Q: What chemical problem does this site pose for a binder?
A: The target is an AAA+ ATPase domain-containing protein from Pseudomonadota, and the binder is a small single-chain protein. The site mixes two kinds of surface. One part is greasy and rewards close-fitting, water-shy side chains. The other is polar or charged, and there a buried greasy group gains little and an unpaired charge can cost.

Target sequence: MTGQLNLPLRLSDSASFDNFYPIGNEEVVEVVRSVTKRANDKPSLFIHGPPGSGKSHLLQALSRLTIEEHGLNVYVPAGASGVSPDLVSQLNADTVVCLDDLEQIVGDREWEEGILELYERLNGGDGVLIVSAKQPPSLVGLDLADLATRFAAGGVYSIKPLAEPDLPPAMRFRAGMRGLDLPDSVIQYLIRRLPRNSSVLFSLLDRIDKAAFSRQRRITVPFVKELEKEFFSEY

The greasy part includes target V76, V83, L87, V88 and L91. Target Q60, S63, R64 and D94 supply polarity and charge. The strand running from target L72 to P77 also offers backbone groups for hydrogen bonds. Every structure below is modelled, and every verdict comes from predicted interface scores, not from measured affinities; whether any of these designs really binds is unknown. Each trial is compared with the parent, the best design so far, which at first is this one.

Starting binder: MVRIVKFGRLLRIEIEDDHIFMYVSIRKGKPKGGDEELFKEIDELIDELENTEDPEEAFKLAVKIVNLAGEI

Here is the predicted structure of the unmutated complex.
Amino acid sequence: MTGQLNLPLRLSDSASFDNFYPIGNEEVVEVVRSVTKRANDKPSLFIHGPPGSGKSHLLQALSRLTIEEHGLNVYVPAGASGVSPDLVSQLNADTVVCLDDLEQIVGDREWEEGILELYERLNGGDGVLIVSAKQPPSLVGLDLADLATRFAAGGVYSIKPLAEPDLPPAMRFRAGMRGLDLPDSVIQYLIRRLPRNSSVLFSLLDRIDKAAFSRQRRITVPFVKELEKEFFSEY
Amino acid sequence: MVRIVKFGRLLRIEIEDDHIFMYVSIRKGKPKGGDEELFKEIDELIDELENTEDPEEAFKLAVKIVNLAGEI
């Protein structure tokens, strides 16, 4: 058995398939996972949904799964500093390329042409282009019609934010993956007090966990109330 | 800032924690003839990348590494 040594990774915050709560999004999770198994036969995957629905989590989970099943996985936030369409278009044809938040480059003709060139290169090889956006290909506002057509002809999947009934089990799931004892009373308290948005709730869970660890406190409703002035003022 | 994690044939490159994440997994498999020179070339690029602070140059070097790794 080769190559399975300890990874000097930052632990608790890594986006992975194991810590993505799949209920309600089983199809899009399975499709993205199919890329890791080389079972994907679509020229591209286009994942769309509102902010906080888990798009970046899925793309990062795919790109970070660097063990045995994949040769080349690249995650790039669209419009990131230092990234140019020329460099992106030069990626190896066998690369799994995740381009996150496509709206950051929509309407930029050089970017759209670079992405189209990348698309063609990856489809000429064993690679795949996976993008995320808030809107489907026909509505996201691409200037280059050929690019919109290519995305529409590929796999197009929506990702849905968690429904309110799924927020408590999703929070228990996320806490369980961290080894965190999160009482139901705390979960209900947070859901009543905060925007009912999984991205917000998971982000605050991470901050609460870190605060509990550093202060050597158990996570209880009184403890979370103490943190409310520090962490929740924006809500 | 560039952060590189290398273990065995797995290479993970992180460029600008809040802007660019690039994850490169060097393909598992038995080495082919000539792969040793490619690994040496990749190691040289990793050294250069570790000393690079400019995000554009870092991304350029990372793309070269990905492309060479794809030849393995």

Q: Trial 1 combines I20→V, K28→H and G70→A. In the parent, binder I20 on strand 3 rests against target A80 and V83. K28, in a loop, has no lasting contact, and G70 on helix 2 only grazes target L72 and N92. Does trimming I20 while adding a methyl group at G70 help?
A: Predicted binding is weaker, so the parent stays. V20 keeps V83 but loses A80, while A70 now sits against N92. The shorter side chain at 20 probably covers less greasy surface, though the three mutations are not separated.

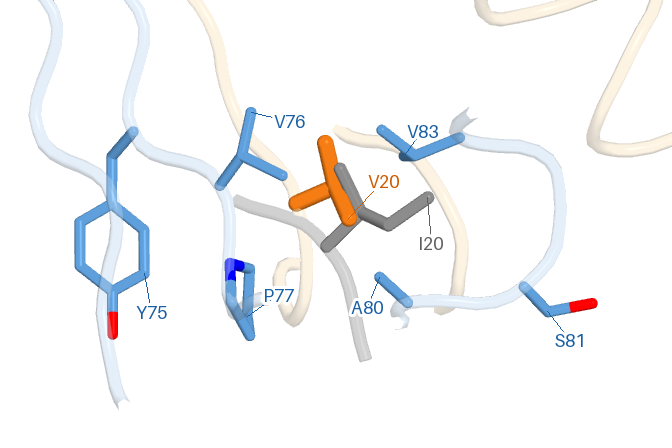
Binder I20→V near target Y75, V76, P77, A80, S81 and V83, with the old side chain gray, the new one orange and the target's residues blue. Here and below, any dashes link polar atoms that lie close in one sampled model; the description keeps to bonds found in a majority of the models.

Q: Trial 2 makes F7→L, S25→Q and F59→V. Binder F7 on strand 1 touches target L7. S25 on strand 3 lies against target T66 and shares a backbone-to-backbone hydrogen bond with G71. F59 on helix 2 fills a greasy patch of target V76, V83, L87 and V88. What do these exchanges do?
A: The parent survives, because predicted binding is weaker. L7 loses its lasting contact, Q25 hydrogen-bonds to target H70 but no longer pairs with G71, and V59 reaches only G82 and V83. Valine is much smaller than phenylalanine, which may leave the patch underfilled; the other changes could also contribute.

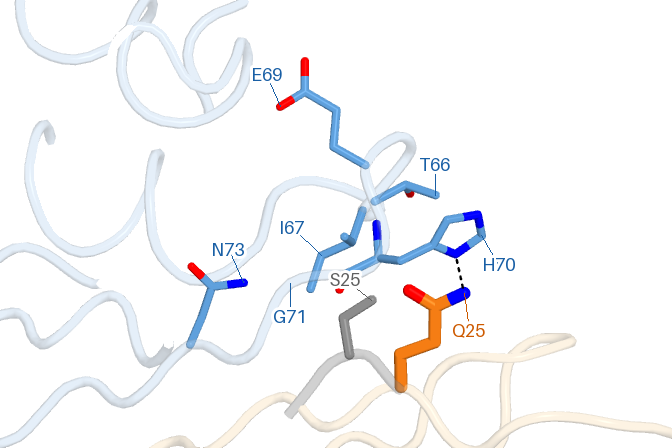
Binder S25→Q near target T66, I67, E69, H70, G71 and N73.

Q: Trial 3 brings R12→F, E56→K and V63→M. Binder R12 on strand 2 sits near target R64, a like charge. On helix 2, E56 lies against target G82 and V63 against L91. Is removing the arginine a gain?
A: Not in this combination: predicted binding is weaker and nothing is carried forward. F12 finds target L11, while K56 and M63 keep their old neighbours. Losing a likely repulsion at 12 did not rescue the set, and the contacts do not show why.

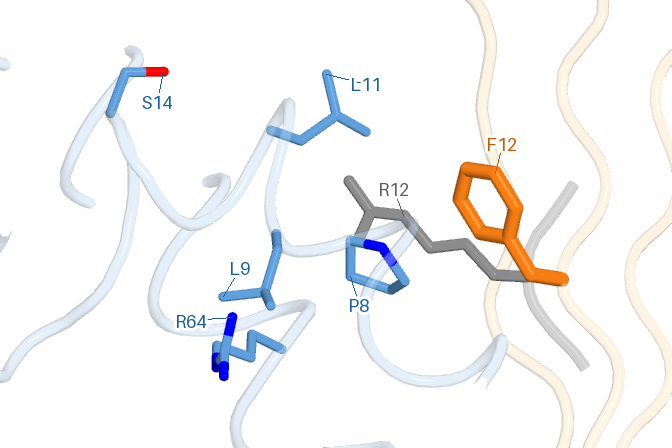
Binder R12→F near target P8, L9, L11, S14 and R64.

Q: Trial 4 pairs F7→L with S25→F and K28→T. The parent's F7 touches target L7, S25 touches T66 and shares the backbone bond with G71, and K28 contacts nothing steadily. Can an aromatic ring replace the small serine?
A: Predicted binding is again weaker, and the parent is unchanged. The whole binder shifts; L7 now meets target L11, and F25 lies on H70 without the G71 bond. A bulky ring may be hard to fit where serine lets the strands pair, but F7→L and K28→T came along too.

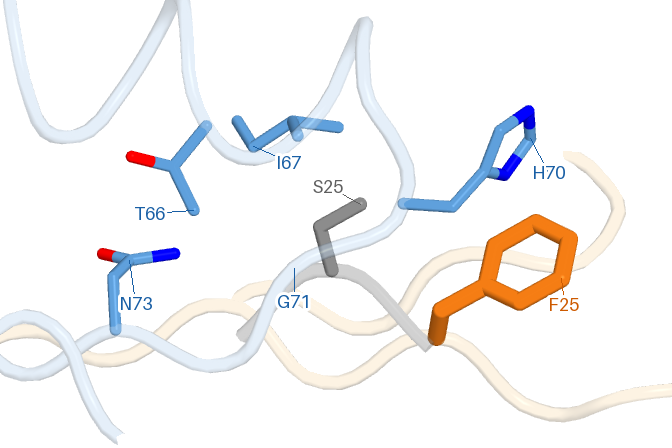
Binder S25→F near target T66, I67, H70, G71 and N73.

Q: Trial 5 makes E56→T and V66→F. Binder E56 lies against target G82, and V66, further along helix 2, against V74. Does a larger greasy group at 66 pay?
A: It gains neighbours, yet predicted binding is weaker and the parent holds. F66 touches target L72, N73, V74, L91 and T95, and T56 stays on G82. Phenylalanine may be too large for a spot that valine suits, although the loss of the charge at 56 is mixed in.

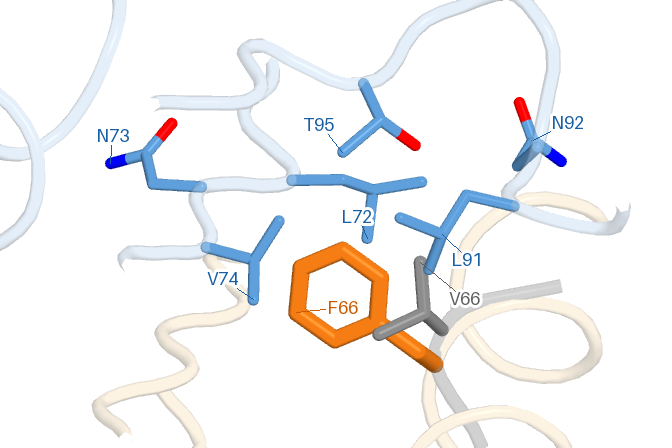
Binder V66→F near target L72, N73, V74, L91, N92 and T95.

Q: Trial 6 tests R3→K, Y23→F and F59→Y. Binder R3 on strand 1 has no lasting contact. Y23 on strand 3 rests on target S63 and R64, and F59 fills the patch of V76, V83, L87 and V88. One hydroxyl leaves and another arrives; what follows?
A: Predicted binding is much weaker, so these mutations are dropped. The modelled placement is too uncertain to read new contacts. Polarity may now be in the wrong places, lost beside polar S63 and R64 and added against a greasy patch, but the trial cannot say which change matters.

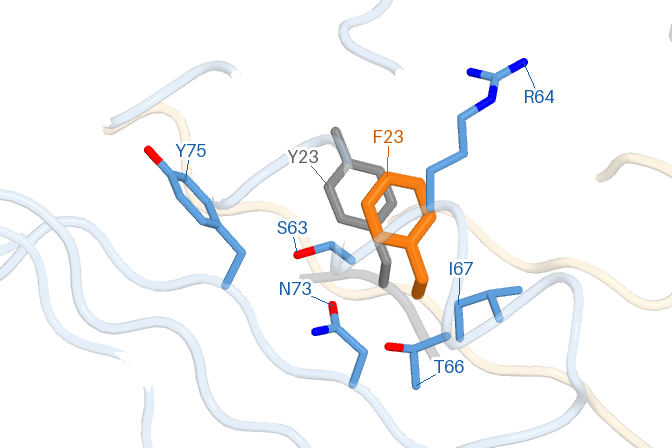
Binder Y23→F near target S63, R64, T66, I67, N73 and Y75.

Q: Trial 7 makes F59→L and V66→A. In the parent, F59 covers target V76, V83, L87 and V88, and V66 sits on V74. Is a greasy but non-aromatic residue enough at 59?
A: Here predicted binding is weaker, and the parent remains. L59 keeps only L87, A66 moves to L72, and the neighbouring N67 loses its packing against target L91 and N92. Both new side chains are smaller, so the likely cost is lost greasy coverage, shared between them in unknown measure.

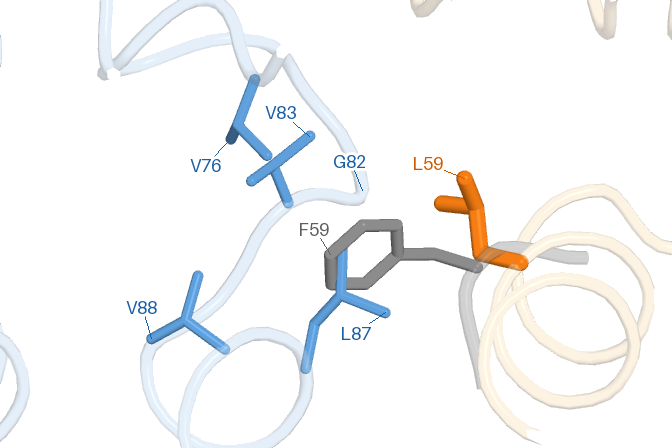
Binder F59→L near target V76, G82, V83, L87 and V88.

Q: Trial 8 joins R3→I, F21→A and E56→D. Binder R3 has no steady contact, F21 on strand 3 lies on target Y75, and E56 lies against G82. How much does stripping the ring from position 21 cost?
A: The set as a whole gives much weaker predicted binding and is not kept. No contacts can be read, since the pose is unreliable. Alanine is too small to replace what phenylalanine covers on Y75, which may be part of the loss; the other two changes are not excluded.

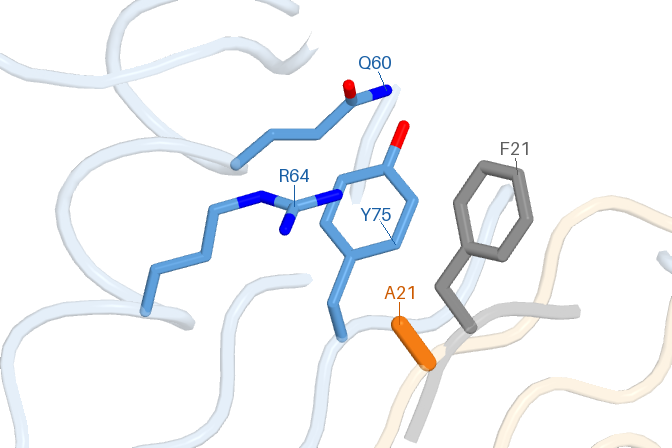
Binder F21→A near target Q60, R64 and Y75.

Q: Trial 9 combines R3→P, L10→F and F59→M. R3 contacts nothing steadily, L10 on strand 2 brushes target T66, and F59 fills its patch of V76, V83, L87 and V88. Can flexible methionine stand in for the ring?
A: The question stays open, because predicted binding is much weaker but the model's placement is too doubtful to interpret. Proline lacks the backbone N–H that strands use for pairing, so R3→P may disturb strand 1, independently of F59→M. The parent is retained.

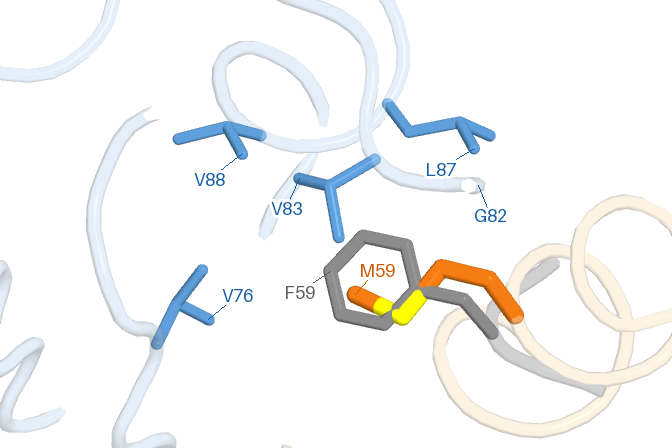
Binder F59→M near target V76, G82, V83, L87 and V88.

Q: Trial 10 makes M22→L and F59→L, two greasy-for-greasy swaps. Binder M22 on strand 3 sits on target V74, and F59 on V76, V83, L87 and V88. Is water-shy character all that matters?
A: Apparently not: predicted binding is much weaker, and the parent goes on unchanged. The new contacts cannot be trusted. Since both replacements are still greasy, shape probably matters as well, though neither position is isolated.

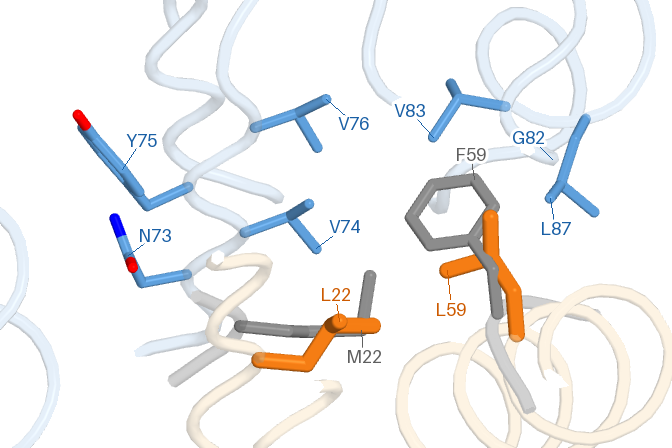
Binder F59→L and M22→L near target N73, V74, Y75, V76, G82, V83 and L87.

Q: Trial 11 brings D17→H, S25→A and V66→T. D17, in a loop, has no lasting contact; S25 touches target T66 and shares the backbone bond with G71; V66 sits on V74. What if the backbone bond could survive the change at 25?
A: It does survive, but predicted binding is still weaker, so the parent stands. A25 rests on G71, T66 of the binder moves to target L72, and N67 loses L91. Threonine is more polar than valine and may suit this greasy spot less well, with S25→A and D17→H as other candidates.

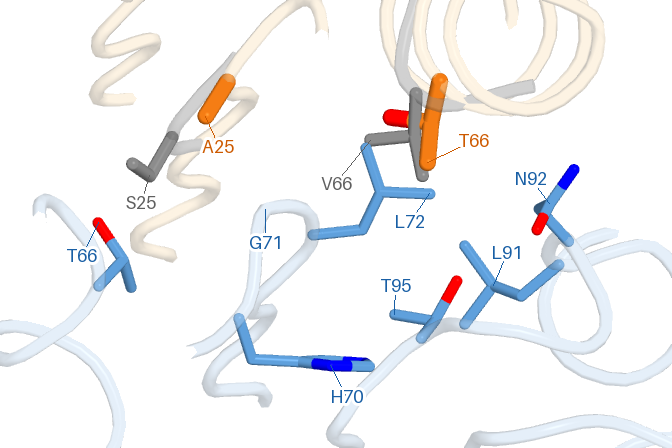
Binder S25→A and V66→T near target T66, H70, G71, L72, L91, N92 and T95.

Q: Trial 12 makes M1→G and F21→Q. Binder M1 touches nothing steadily, and F21 lies on target Y75. Can a polar side chain take the ring's place?
A: Predicted binding is stronger, and this design becomes the parent. Q21 still covers Y75, now with a backbone-to-backbone hydrogen bond to it, and binder H19 gains target P77. A long polar side chain may suit a place near target Q60 and R64, though M1→G shares the credit.

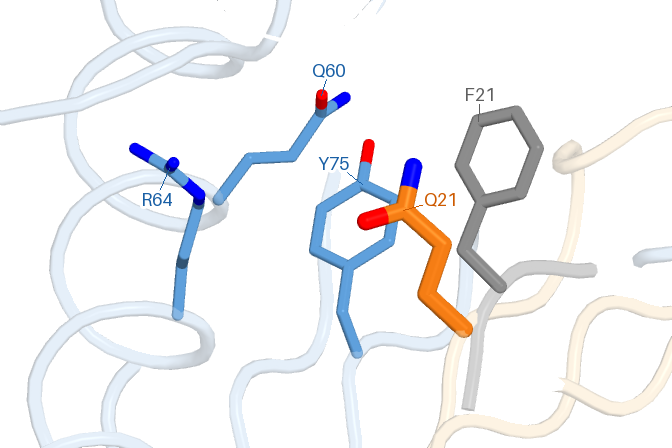
Binder F21→Q near target Q60, R64 and Y75.

Q: Trial 13 changes I4→V, F7→V and K32→R. In the new parent none of the three has a lasting target contact, F7 included. Can such mutations matter?
A: Predicted binding is stronger, and all three are carried forward. None of the new residues touches the target steadily. Elsewhere, R27 gains a backbone-to-backbone hydrogen bond with target E69, while H19 loses P77. These contacts do not clearly explain the gain.

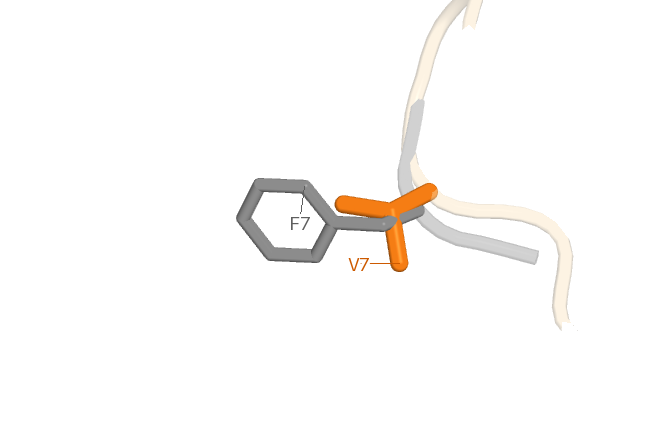
Binder F7→V, with no target residue close enough to be drawn.

Q: Trial 14 makes R12→I, D18→L and G70→A. In this parent R12 and D18 have no steady contact, and G70 only brushes target H70, L72 and N92. Would leucine at 18 find a greasy partner?
A: It does, reaching target V83, yet predicted binding is weaker and the parent keeps its place. The binder shifts: I20 trades A80 and V83 for V76, I12 only skims L7 and L9, and A70 sits on N92. R27 also loses its bond to E69. The new greasy contact may not repay those losses, whichever mutation causes the shift.

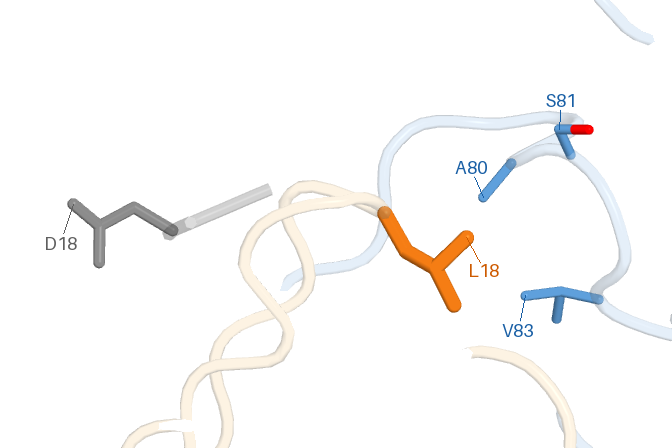
Binder D18→L near target A80, S81 and V83, with the old binder laid onto the new pose.

Q: Trial 15 revisits I20→V, now with S25→A. I20 rests on target A80 and V83; S25 hydrogen-bonds through its side chain to the backbone of I67 and shares the backbone bond with G71. Do these small trims matter?
A: They do together, for predicted binding is weaker and the parent is kept. V20 merely skims its surroundings. A25 keeps the G71 bond and meets H70, but alanine has no hydroxyl with which to hold I67. That lost bond is a plausible cost, alongside the thinner contact at 20.

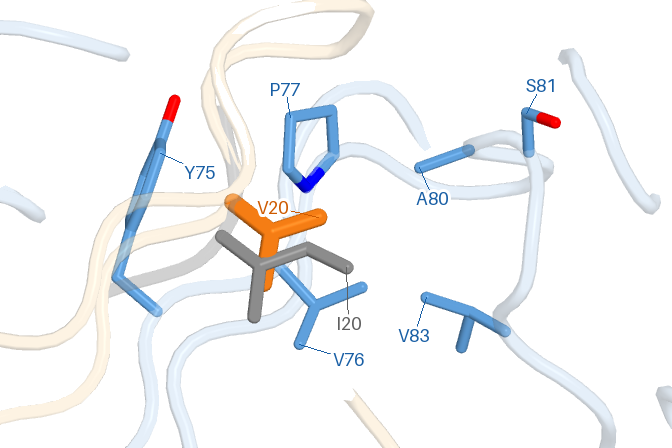
Binder I20→V near target Y75, V76, P77, A80, S81 and V83.

Q: Trial 16 combines R9→L, H19→F and F59→M. R9 has no steady contact, H19 on strand 3 skims target Y75 and P77, and F59 still fills V76, V83, L87 and V88. Does a new ring at 19 offset losing the one at 59?
A: No: predicted binding is much weaker, and the parent is untouched. F19 gains Q60 and Y75, but M59 keeps only V83 and L87, and I20 loses A80. Methionine probably covers the patch less completely than the ring did, though the other mutations may contribute.

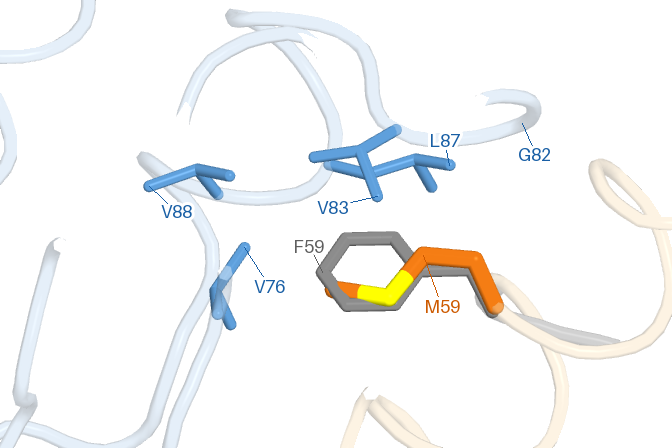
Binder F59→M near target V76, G82, V83, L87 and V88.

Q: Trial 17 makes Q21→M, K60→M and N67→H. Q21 covers target Y75 and shares a backbone bond with it. K60 lies on L87, and the N67 side chain hydrogen-bonds to the backbone of Q90 and N92 while resting on L91 and N92. Can these be exchanged?
A: Predicted binding is much weaker, so the parent remains. M21 keeps Y75 and adds Q60, and M60 keeps L87, but H67 only skims N92. Histidine's different shape may explain the lost hydrogen bonds at 67, a likely part of the cost.

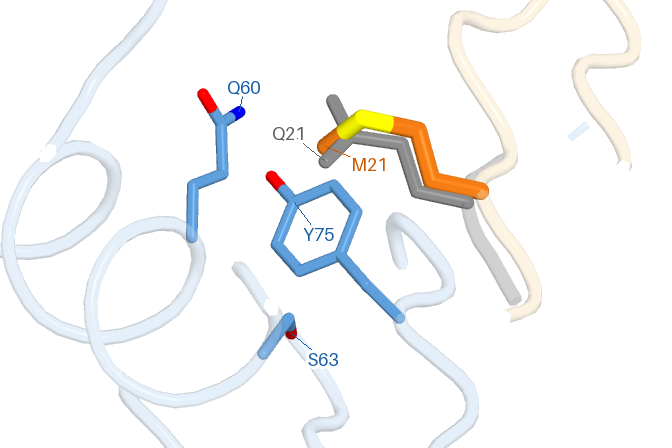
Binder Q21→M near target Q60, S63 and Y75.

Q: Trial 18 brings H19→G, I26→P and A69→Y. H19 skims target Y75 and P77, I26 skims E69, and A69 makes a hydrogen bond through its own backbone to H70. What happens when all three change?
A: Predicted binding is stronger, and the design becomes the parent. The new residues themselves touch little: G19 skims Y75 and P77, P26 skims H70, and Y69 skims L72. Elsewhere, R27 gives up its E69 bond but forms a salt bridge with target D94, D18 hydrogen-bonds to the backbone of G82, and V66 regains V74. Pairing opposite charges probably helps, but no single mutation can be credited.

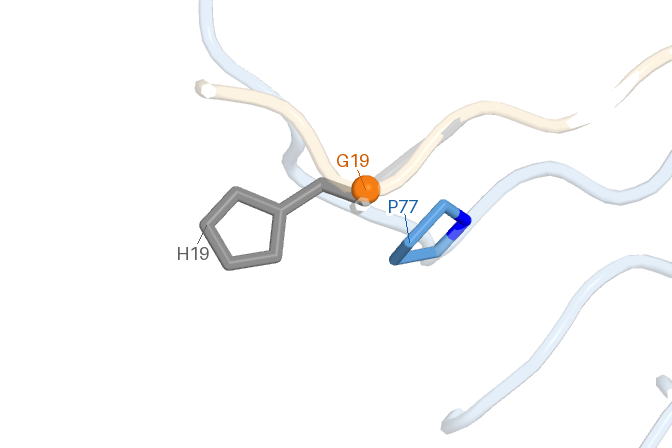
Binder H19→G near target P77.

Q: Which design is best overall?
A: The design from trial 18, with predicted binding much stronger than the starting binder's. It carries M1→G, I4→V, F7→V, H19→G, F21→Q, I26→P, K32→R and A69→Y.

Final binder: GVRVVKVGRLLRIEIEDDGIQMYVSPRKGKPRGGDEELFKEIDELIDELENTEDPEEAFKLAVKIVNLYGEI

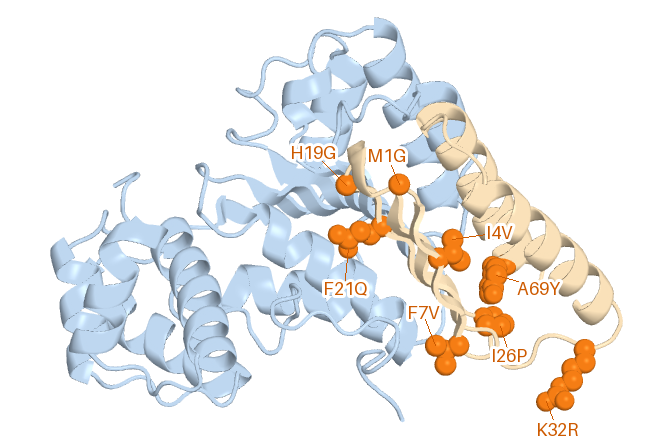
The whole final complex, with the target pale blue, the binder pale orange, and the side chains that differ from the start as orange spheres.

Q: What does this target want from a binder?
A: The predictions favor a large aromatic side chain at binder 59, against target V76, V83, L87 and V88. Valine, leucine, methionine and tyrosine all appear there only in weaker designs, always with other mutations. Around it, they favor keeping I20, M22, V63 and V66 as they are. At 66, phenylalanine, alanine and threonine each came with weaker predictions, so more contact is not automatically better.

On strand 3, position 21 favors a long polar residue over Y75: glutamine arrived with a gain, and alanine and methionine with losses. Position 25 favors serine, which is small and can hydrogen-bond; glutamine, phenylalanine and alanine all fared worse in company. Y23, beside polar S63 and R64, is best left with its hydroxyl, on the evidence of one mixed trial.

At the polar edges, the predictions favor N67 for its hydrogen bonds to the backbone of Q90 and N92, R27 for pairing with D94, and D18 for bonding near G82. Things to avoid are shrinking the group at 59, adding bulk at 25 or 66, and trading D18 for a greasy residue. Most of these lessons rest on combined mutations, so they are leads to test one at a time. The gains from mutations that barely meet the target, as in trial 13, remain unexplained.